# A nanobody interface on a DUF1488 family protein

A β-strand with exposed backbone poses a particular chemical problem. Its amide and carbonyl groups can give up water for hydrogen bonds to a partner strand, but every side chain on that partner must then fit whatever lies beside it. The site examined here, on a DUF1488 family protein from Roseobacteraceae, combined such a strand with a neighbouring helix. The binder was a 120-residue nanobody.

Target sequence: MSIMIVTERDGPATINVSLEDNLNLKATASRAFIDQHVGEGANGNRVTQWFTERSSAVEAAVKAKHDGGTAEAPFDQLTLEGMQ

Starting nanobody sequence: QVQLVETGGGLVQAGGSLRLSCAASGNTSDVDMTGWFRQAPGKQRELVAAISSDGSTNYADSVKGRFTISRDNTKGSVYLQMNSLKPEDTAVYYCAAMRRIGNVISVLYWGRGTQVTVSS

Modelled complex:
Amino acid sequence: MSIMIVTERDGPATINVSLEDNLNLKATASRAFIDQHVGEGANGNRVTQWFTERSSAVEAAVKAKHDGGTAEAPFDQLTLEGMQ
Amino acid sequence: QVQLVETGGGLVQAGGSLRLSCAASGNTSDVDMTGWFRQAPGKQRELVAAISSDGSTNYADSVKGRFTISRDNTKGSVYLQMNSLKPEDTAVYYCAAMRRIGNVISVLYWGRGTQVTVSS
């Protein structure tokens, strides 16, 4: 498992998933996503805790989106870079 | 509160080198990683390099082998040595003080940023 999630105060979270063969996926959890699912105006500690508890699920969802499969809610709402 | 001040940015020709410095002041007890992000026009900020309190380092794939992050424990400064610069490295570079819990990195403090411009 090779995931790194970068959070910042009042901003989105950036999700980086490293796959085999030097393939790297990048996804974004928007501020709106964070407000809806973590909590309106959630501070950095709450956001960090929320993602820490769910990092495996986030990784699986990003991989599913890349592979054309179905990502589990709420991570179906993540935006994969280079898609759309 | 922590204040981060970057120095060392500037204009350089492709193939050249620059060394960025980040000086921290204030209470850094919550900080266990320091590093550099960069943001090119129209792009999201991306992690370039980070160094943890235990000395371990992380690099973006695009800079591996060209950039080196280091820390002077006596001065408490963090440096980014940038060699073999390419026009694609042109960006504002931000020092960031961070806390890591597992796979999540929280940016606690940002510097003002320093412009690096690499001409062809």

All structures and binding outcomes were computed predictions, not measurements. Numbering runs sequentially along each chain and follows no antibody scheme.

In the starting model, the nanobody's CDR3 loop paired with the target strand through backbone hydrogen bonds to Ile5 and Thr7, and also reached the helix at Thr48, Phe51 and Thr52. Nanobody framework residues Phe37, Leu47, Asp61 and Trp110 met target Val6, Met4, Asn24 and Glu8, respectively. Each step made a substitution in the best design so far and was compared with that design.

## CDR3 along the strand and helix

Step 1 was I105V. Nanobody Ile105 lay against target Met4, with its backbone hydrogen-bonded to Ile5 and Thr7. Predicted affinity increased, and the variant became the best design so far. Valine preserved those interactions and also touched target Val6. Both side chains are β-branched and suit a strand, so the gain may have come from a better fit across the nonpolar surface of Met4 and Val6.

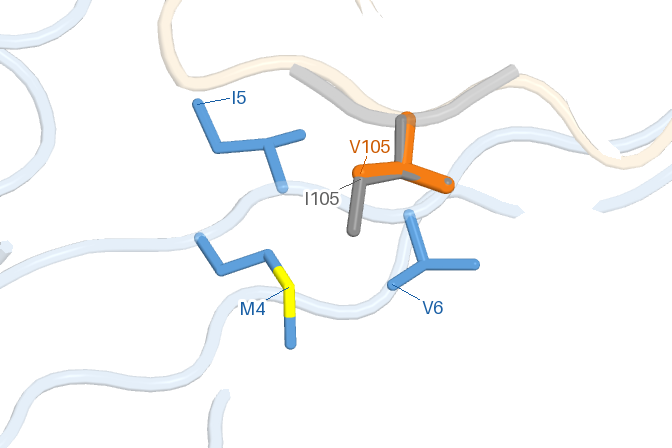
I105V beside target Met4, Ile5 and Val6, with the old side chain in gray, the new one in orange and target residues in blue. Throughout, dashed lines are the polar contacts of just the one model drawn; the text follows the consensus of the predictions, so the two can differ.

Step 2, R100Y, replaced a CDR3 arginine that touched target Met1. The substitution was predicted to be very harmful and was discarded. No reliable binding mode remained. Tyrosine exchanges a flexible, charged chain for a rigid ring, but the small contact with Met1 did not explain so large an effect.

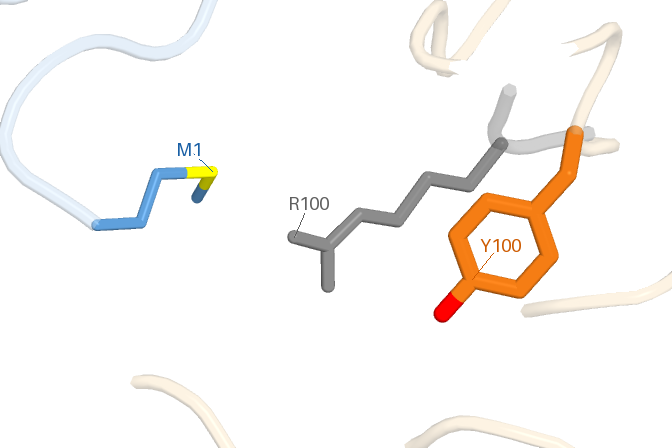
R100Y near target Met1, superimposed on the earlier pose.

In step 3, V107I added a methylene group to nanobody Val107, whose backbone was hydrogen-bonded to target Thr7. Predicted affinity decreased sharply, and valine stayed. The complex could not be modelled with confidence. Isoleucine can form the same backbone bond, so its extra bulk may have kept this end of the strand from seating.

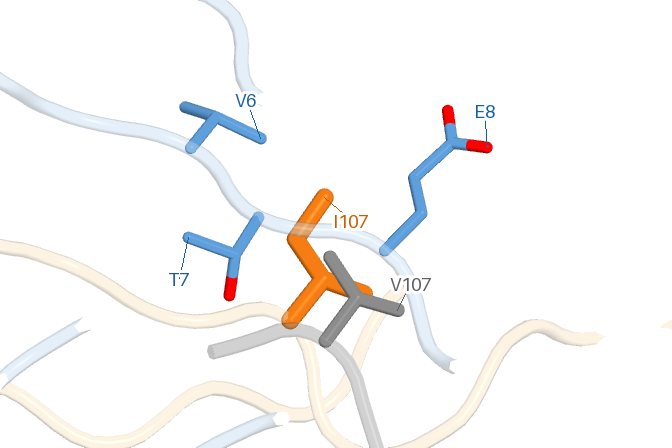
V107I with target Val6, Thr7 and Glu8.

Step 4 made the same exchange with V104I. Nanobody Val104 nestled between Ile5 of the target strand and Thr48, Phe51 and Thr52 of the helix. This was predicted to be strongly harmful and was dropped. The variant had no dependable placement on the target, suggesting that valine already filled the space between strand and helix.

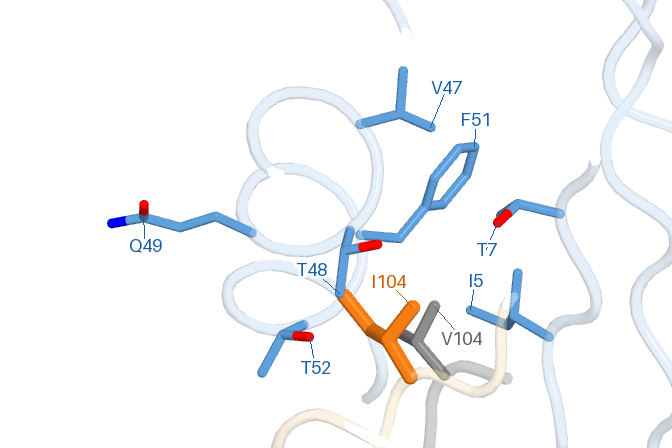
V104I superimposed on the earlier pose, among target Ile5, Thr48, Phe51 and Thr52.

Step 5, N103G, removed the side chain of nanobody Asn103, which touched target Met1 and Ile3 while its backbone bonded to Ile5. A large decrease in predicted affinity ruled it out. The position of the binder became uncertain. Glycine offers no side chain to Ile3 and makes the backbone more flexible, either of which could have loosened the pairing.

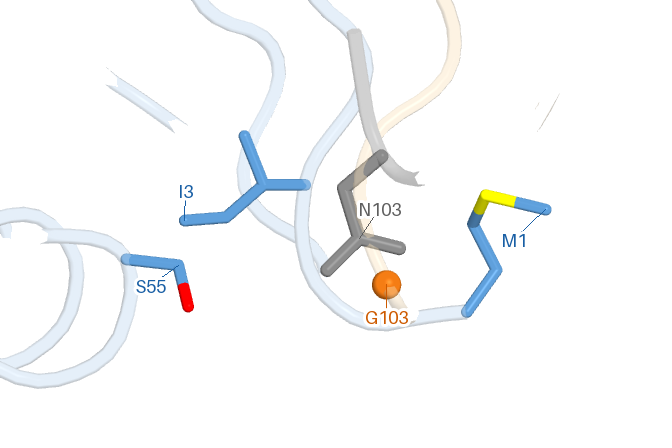
N103G with target Met1, Ile3 and Ser55.

Step 6 applied V104L to the nanobody valine enclosed by target Ile5, Thr48, Phe51 and Thr52. Predicted affinity decreased steeply, so valine was retained. No credible complex emerged. Leucine is as large as isoleucine but branches farther from the backbone, and the failure of both pointed to a limit on volume.

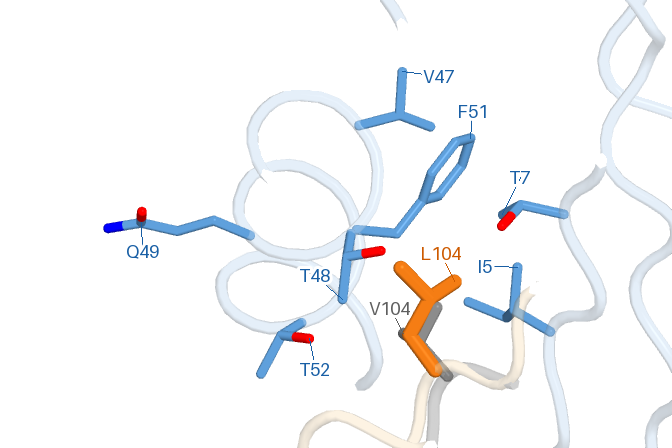
V104L superimposed on the earlier pose, with target Ile5, Thr48, Phe51 and Thr52.

In step 7, I101T altered the CDR3 isoleucine resting against Thr48 of the target helix. It was predicted to be highly harmful and was not kept. The model no longer settled on a binding mode. Threonine retains the β-branch but is shorter and polar, so this position probably needed isoleucine's hydrocarbon surface to cover the helix.

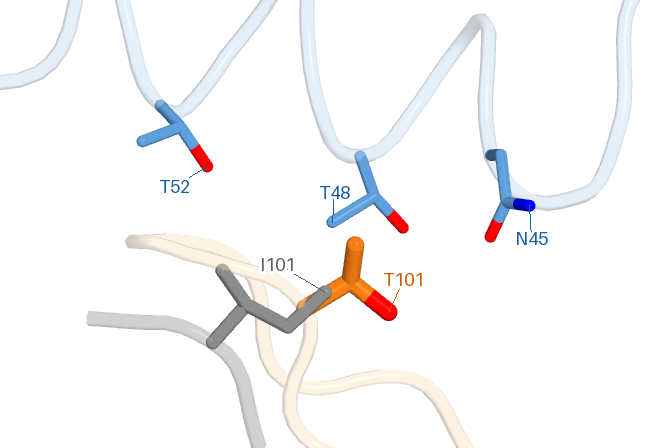
I101T superimposed on the earlier pose, near target Asn45, Thr48 and Thr52.

## The surface around target Met1, Met4 and Val6

Step 8 was V105Y. Nanobody Val105 covered target Met4 and Val6 and paired through its backbone with Ile5 and Thr7. Predicted affinity decreased greatly, and the substitution was rejected. There was no trustworthy geometry in which to inspect the new contacts. One possibility was that tyrosine brought its hydroxyl into a nonpolar setting without a hydrogen-bond partner.

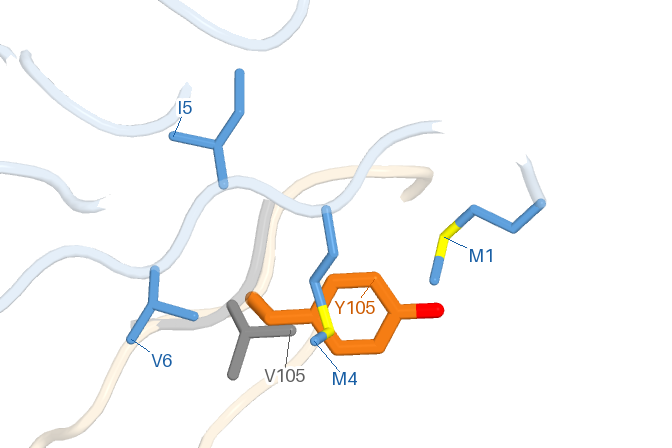
V105Y superimposed on the earlier pose, beside target Met1, Met4, Ile5 and Val6.

Step 9, V105H, put an imidazole in place of the same nanobody valine over target Met4 and Val6. It was predicted to be severely harmful, and Val105 remained. The interface was again poorly defined. Histidine's ring nitrogens are costly to remove from water, and the methionine and valine side chains would probably have offered little in return.

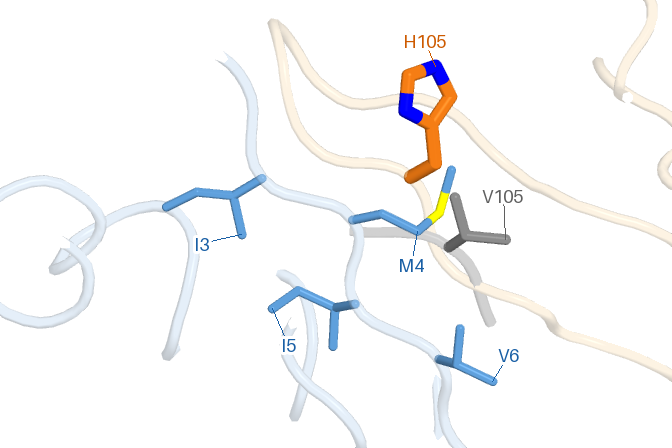
V105H with target Ile3, Met4, Ile5 and Val6.

Step 10 moved to CDR2 with N58I, where nanobody Asn58 only grazed target Met4. Predicted affinity decreased, and the variant was set aside. Isoleucine did make fuller contact with Met4, and nanobody Arg99 gained a hydrogen bond to target Asn45, but nanobody Arg100 and Asn103 both lost touch with Met1. The added contact may have shifted the binder unfavorably, although these changes did not establish a cause.

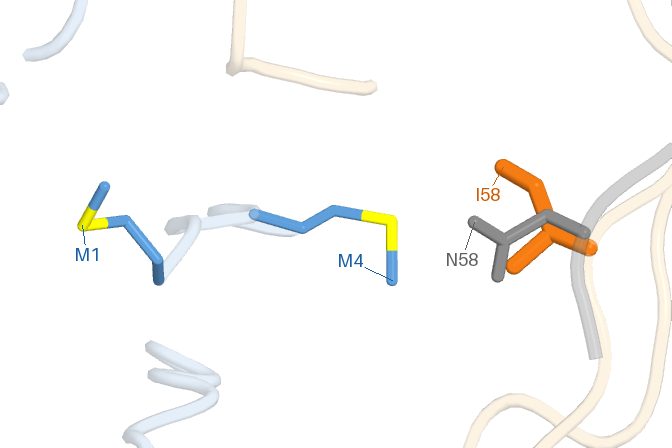
N58I with target Met1 and Met4.

In step 11, R100N shortened and neutralized the nanobody arginine next to target Met1. The substitution was predicted to be very harmful and was abandoned. As with tyrosine, no convincing complex formed in the model. Two unlike replacements had failed, suggesting that arginine's length or charge mattered, perhaps for the shape of CDR3 itself.

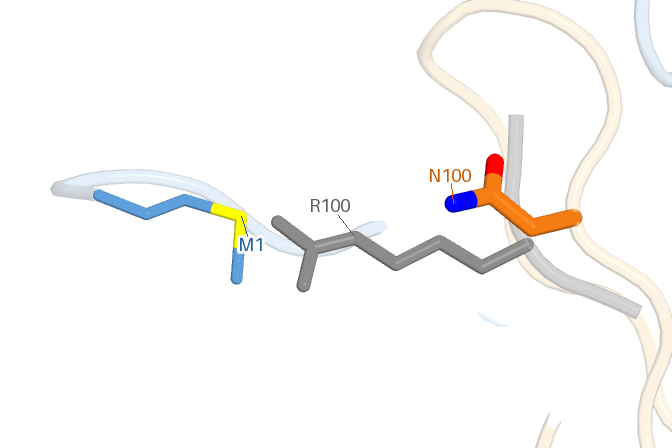
R100N near target Met1, superimposed on the earlier pose.

## The flanks of the paired strands

Step 12, S106D, replaced a nanobody serine that was hydrogen-bonded to target Thr7 and Thr48. It was predicted to be helpful, and the design carrying I105V/S106D became the best so far. Aspartate kept a hydrogen bond to Thr7 and lay against Thr48 without bonding to it. Elsewhere, nanobody Arg99 gained a hydrogen bond to target Asn45, while Arg100 left Met1.

A carboxylate is a strong acceptor for a threonine hydroxyl, and it may also have helped to orient Arg99. The Arg99 bond was unlikely to be the whole explanation, since it had also appeared with N58I. The gain further suggested that the value of Arg100 lay in something other than touching Met1.

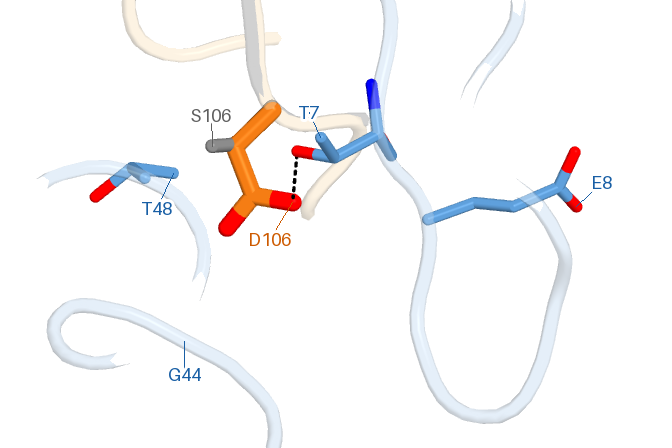
S106D among target Thr7, Glu8, Gly44 and Thr48.

Step 13 was N103D. Nanobody Asn103 still touched target Met1 and Ile3, with its backbone bonded to Ile5. The substitution was predicted to be harmless but brought no gain, so asparagine stayed. Aspartate retained the Ile3 contact and backbone bond, lost Met1, and formed a hydrogen bond to target Ser55. That bond may simply have offset the cost of partly burying a charge.

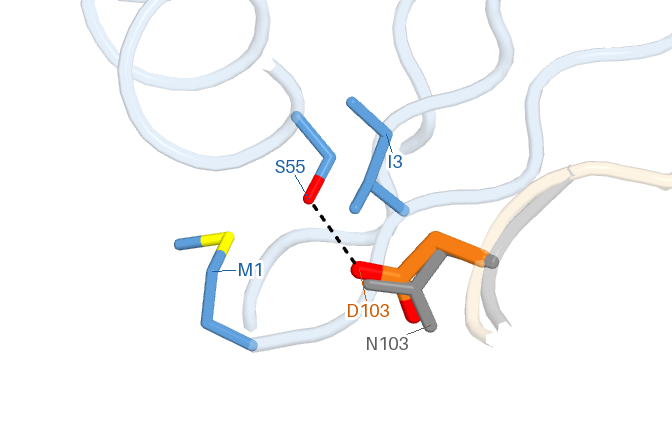
N103D with target Met1, Ile3 and Ser55.

Step 14, N103H, introduced a ring at the same nanobody position beside target Met1 and Ile3. Predicted affinity decreased drastically, and the variant was discarded. Its placement on the target was unreliable. Histidine is polar, like asparagine and aspartate, so its larger, rigid shape was the more likely obstacle.

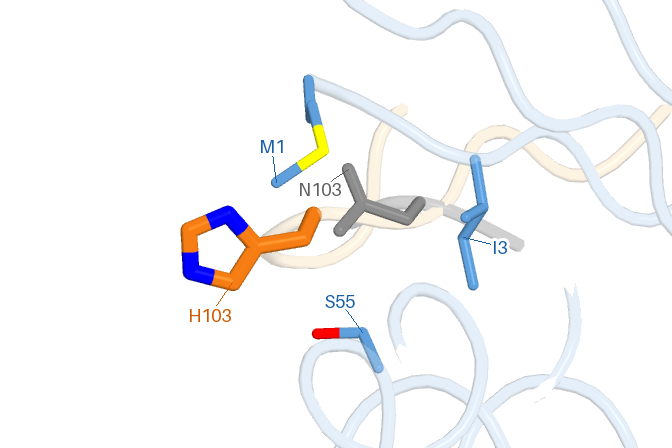
N103H beside target Met1, Ile3 and Ser55.

In step 15, R99Y replaced the CDR3 arginine now hydrogen-bonded to target Asn45. This was predicted to be harmful, and arginine was kept. Tyrosine made no persistent contact with the target. Nanobody Ile101 gained contact with target Thr52, including a backbone hydrogen bond, while framework Asp61 lost its close packing with target Asn24. The long, flexible arginine was probably better able to deliver a hydrogen-bond donor to Asn45.

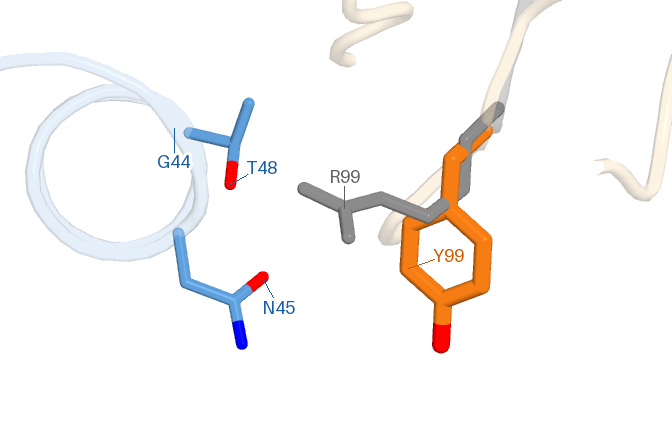
R99Y with target Gly44, Asn45 and Thr48.

Step 16, N103L, made a nonpolar residue of the nanobody asparagine that touched target Met1 and Ile3 and bonded to Ile5. Predicted affinity was essentially unchanged, and the substitution was not carried forward. Leucine kept the Ile3 contact and the backbone bond. In the framework, Arg45 gained a salt bridge to target Glu8 and Leu47 gained contact with Met4, without net benefit. Asparagine, aspartate and leucine have similar branched outlines, so shape appeared to matter more than polarity here.

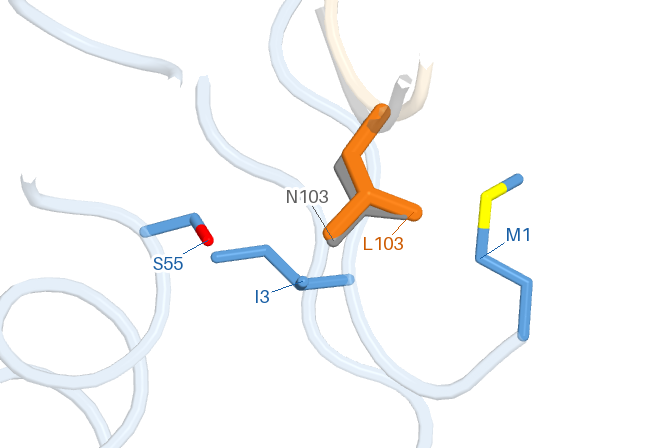
N103L alongside target Met1, Ile3 and Ser55.

## The core of the strand pairing

Step 17 was V105W. In the best design so far, nanobody Val105 lay against target Met4, with its backbone bonded to Ile5 and Thr7. Predicted affinity increased, and tryptophan was carried forward with Asp106. The indole covered both Met4 and Val6 and left the backbone bonds intact, although nanobody Asp61 lost its packing with target Asn24 and Asn103 left Met1.

A broad, mostly nonpolar ring probably suited this hydrophobic surface. Size alone therefore could not explain the results with tyrosine and histidine, whose polar groups may have been less well placed. They had also been tested before S106D, so the comparison was not exact.

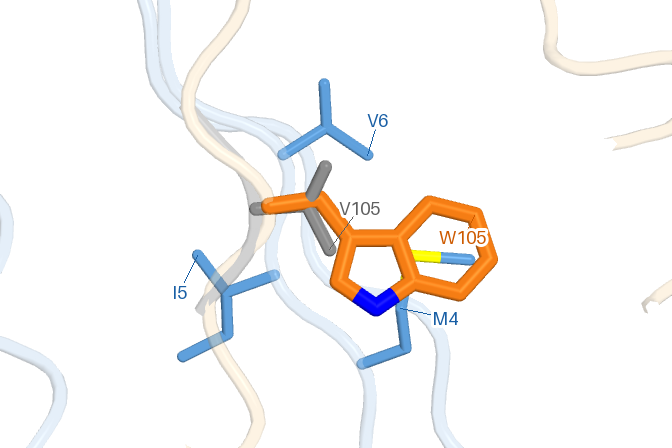
V105W with target Met4, Ile5 and Val6.

Step 18, V104P, changed the nanobody valine seated against target Thr48, Phe51 and Thr52. It was predicted to be strongly harmful and was rejected. No well-defined complex was obtained. Proline is close to valine in size, but it lacks a backbone amide hydrogen and constrains the chain, so it probably distorted the strand as well as fitting the pocket differently.

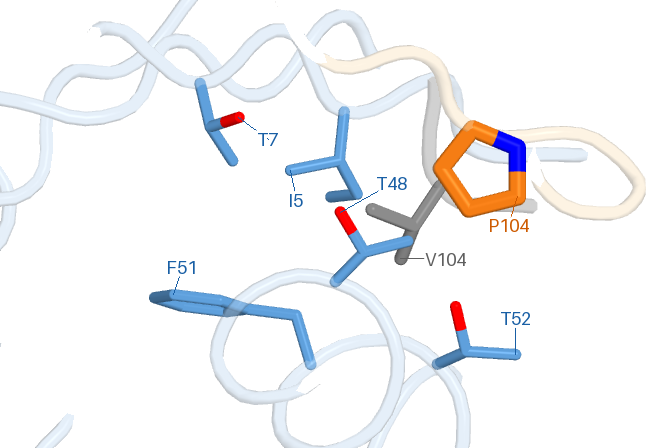
V104P among target Ile5, Thr7, Thr48, Phe51 and Thr52.

In step 19, V107W placed an indole at the nanobody position whose backbone bonded to target Thr7. Predicted affinity decreased sharply, and valine remained. The binder could not be located confidently on the target. Together with V107I, this suggested that there was little room for anything larger than valine.

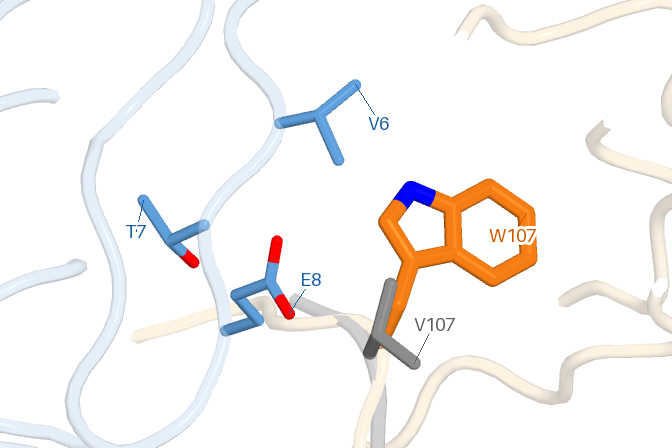
V107W superimposed on the earlier pose, near target Val6, Thr7 and Glu8.

## The assembled interface

The best design overall came from step 17 and differed from the start by I105W/S106D. Its predicted affinity was far higher than that of the starting nanobody, and its interface was modelled with confidence.

Final nanobody sequence: QVQLVETGGGLVQAGGSLRLSCAASGNTSDVDMTGWFRQAPGKQRELVAAISSDGSTNYADSVKGRFTISRDNTKGSVYLQMNSLKPEDTAVYYCAAMRRIGNVWDVLYWGRGTQVTVSS

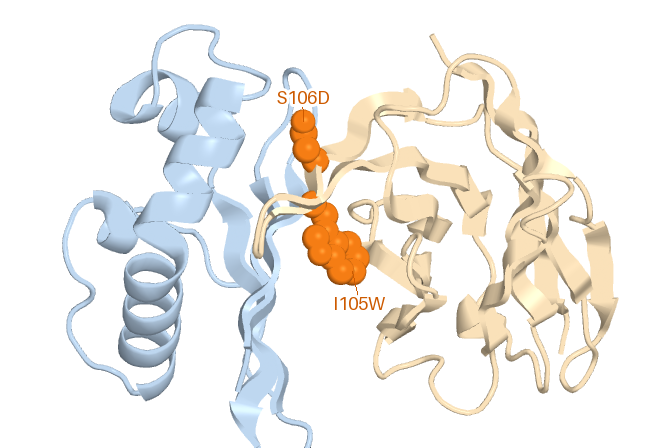
The whole final complex, with the target in pale blue, the nanobody in pale orange and the side chains that differ from the start as orange spheres.

## What this target wants from a binder

The predictions favored a CDR3 strand whose backbone paired with target Ile5 and Thr7 through positions 103, 105 and 107. They favored a mostly nonpolar side chain at 105 over target Met4 and Val6, with tryptophan the best tried, and aspartate at 106 beside Thr7 and Thr48. Against the helix, they favored compact Val104 at Thr48, Phe51 and Thr52, hydrophobic Ile101 at Thr48, and Arg99 reaching Asn45. Position 103 accepted a medium-sized branched side chain next to target Ile3, whether neutral and polar, acidic or nonpolar.

Framework contacts completed the modelled interface: Phe37 lay against target Val6, Glu46 formed a salt bridge with Lys26, and Asp61 was hydrogen-bonded to Asn24. None was tested by substitution.

The predictions argued against enlarging nanobody Val104 or Val107, and against proline at 104, glycine or histidine at 103, tyrosine or histidine at 105, threonine at 101, tyrosine at 99 and isoleucine at 58. They also favored keeping Arg100, although its contacts did not reveal why. Additional contacts did not by themselves raise predicted affinity, and every gain came with the backbone pairing intact.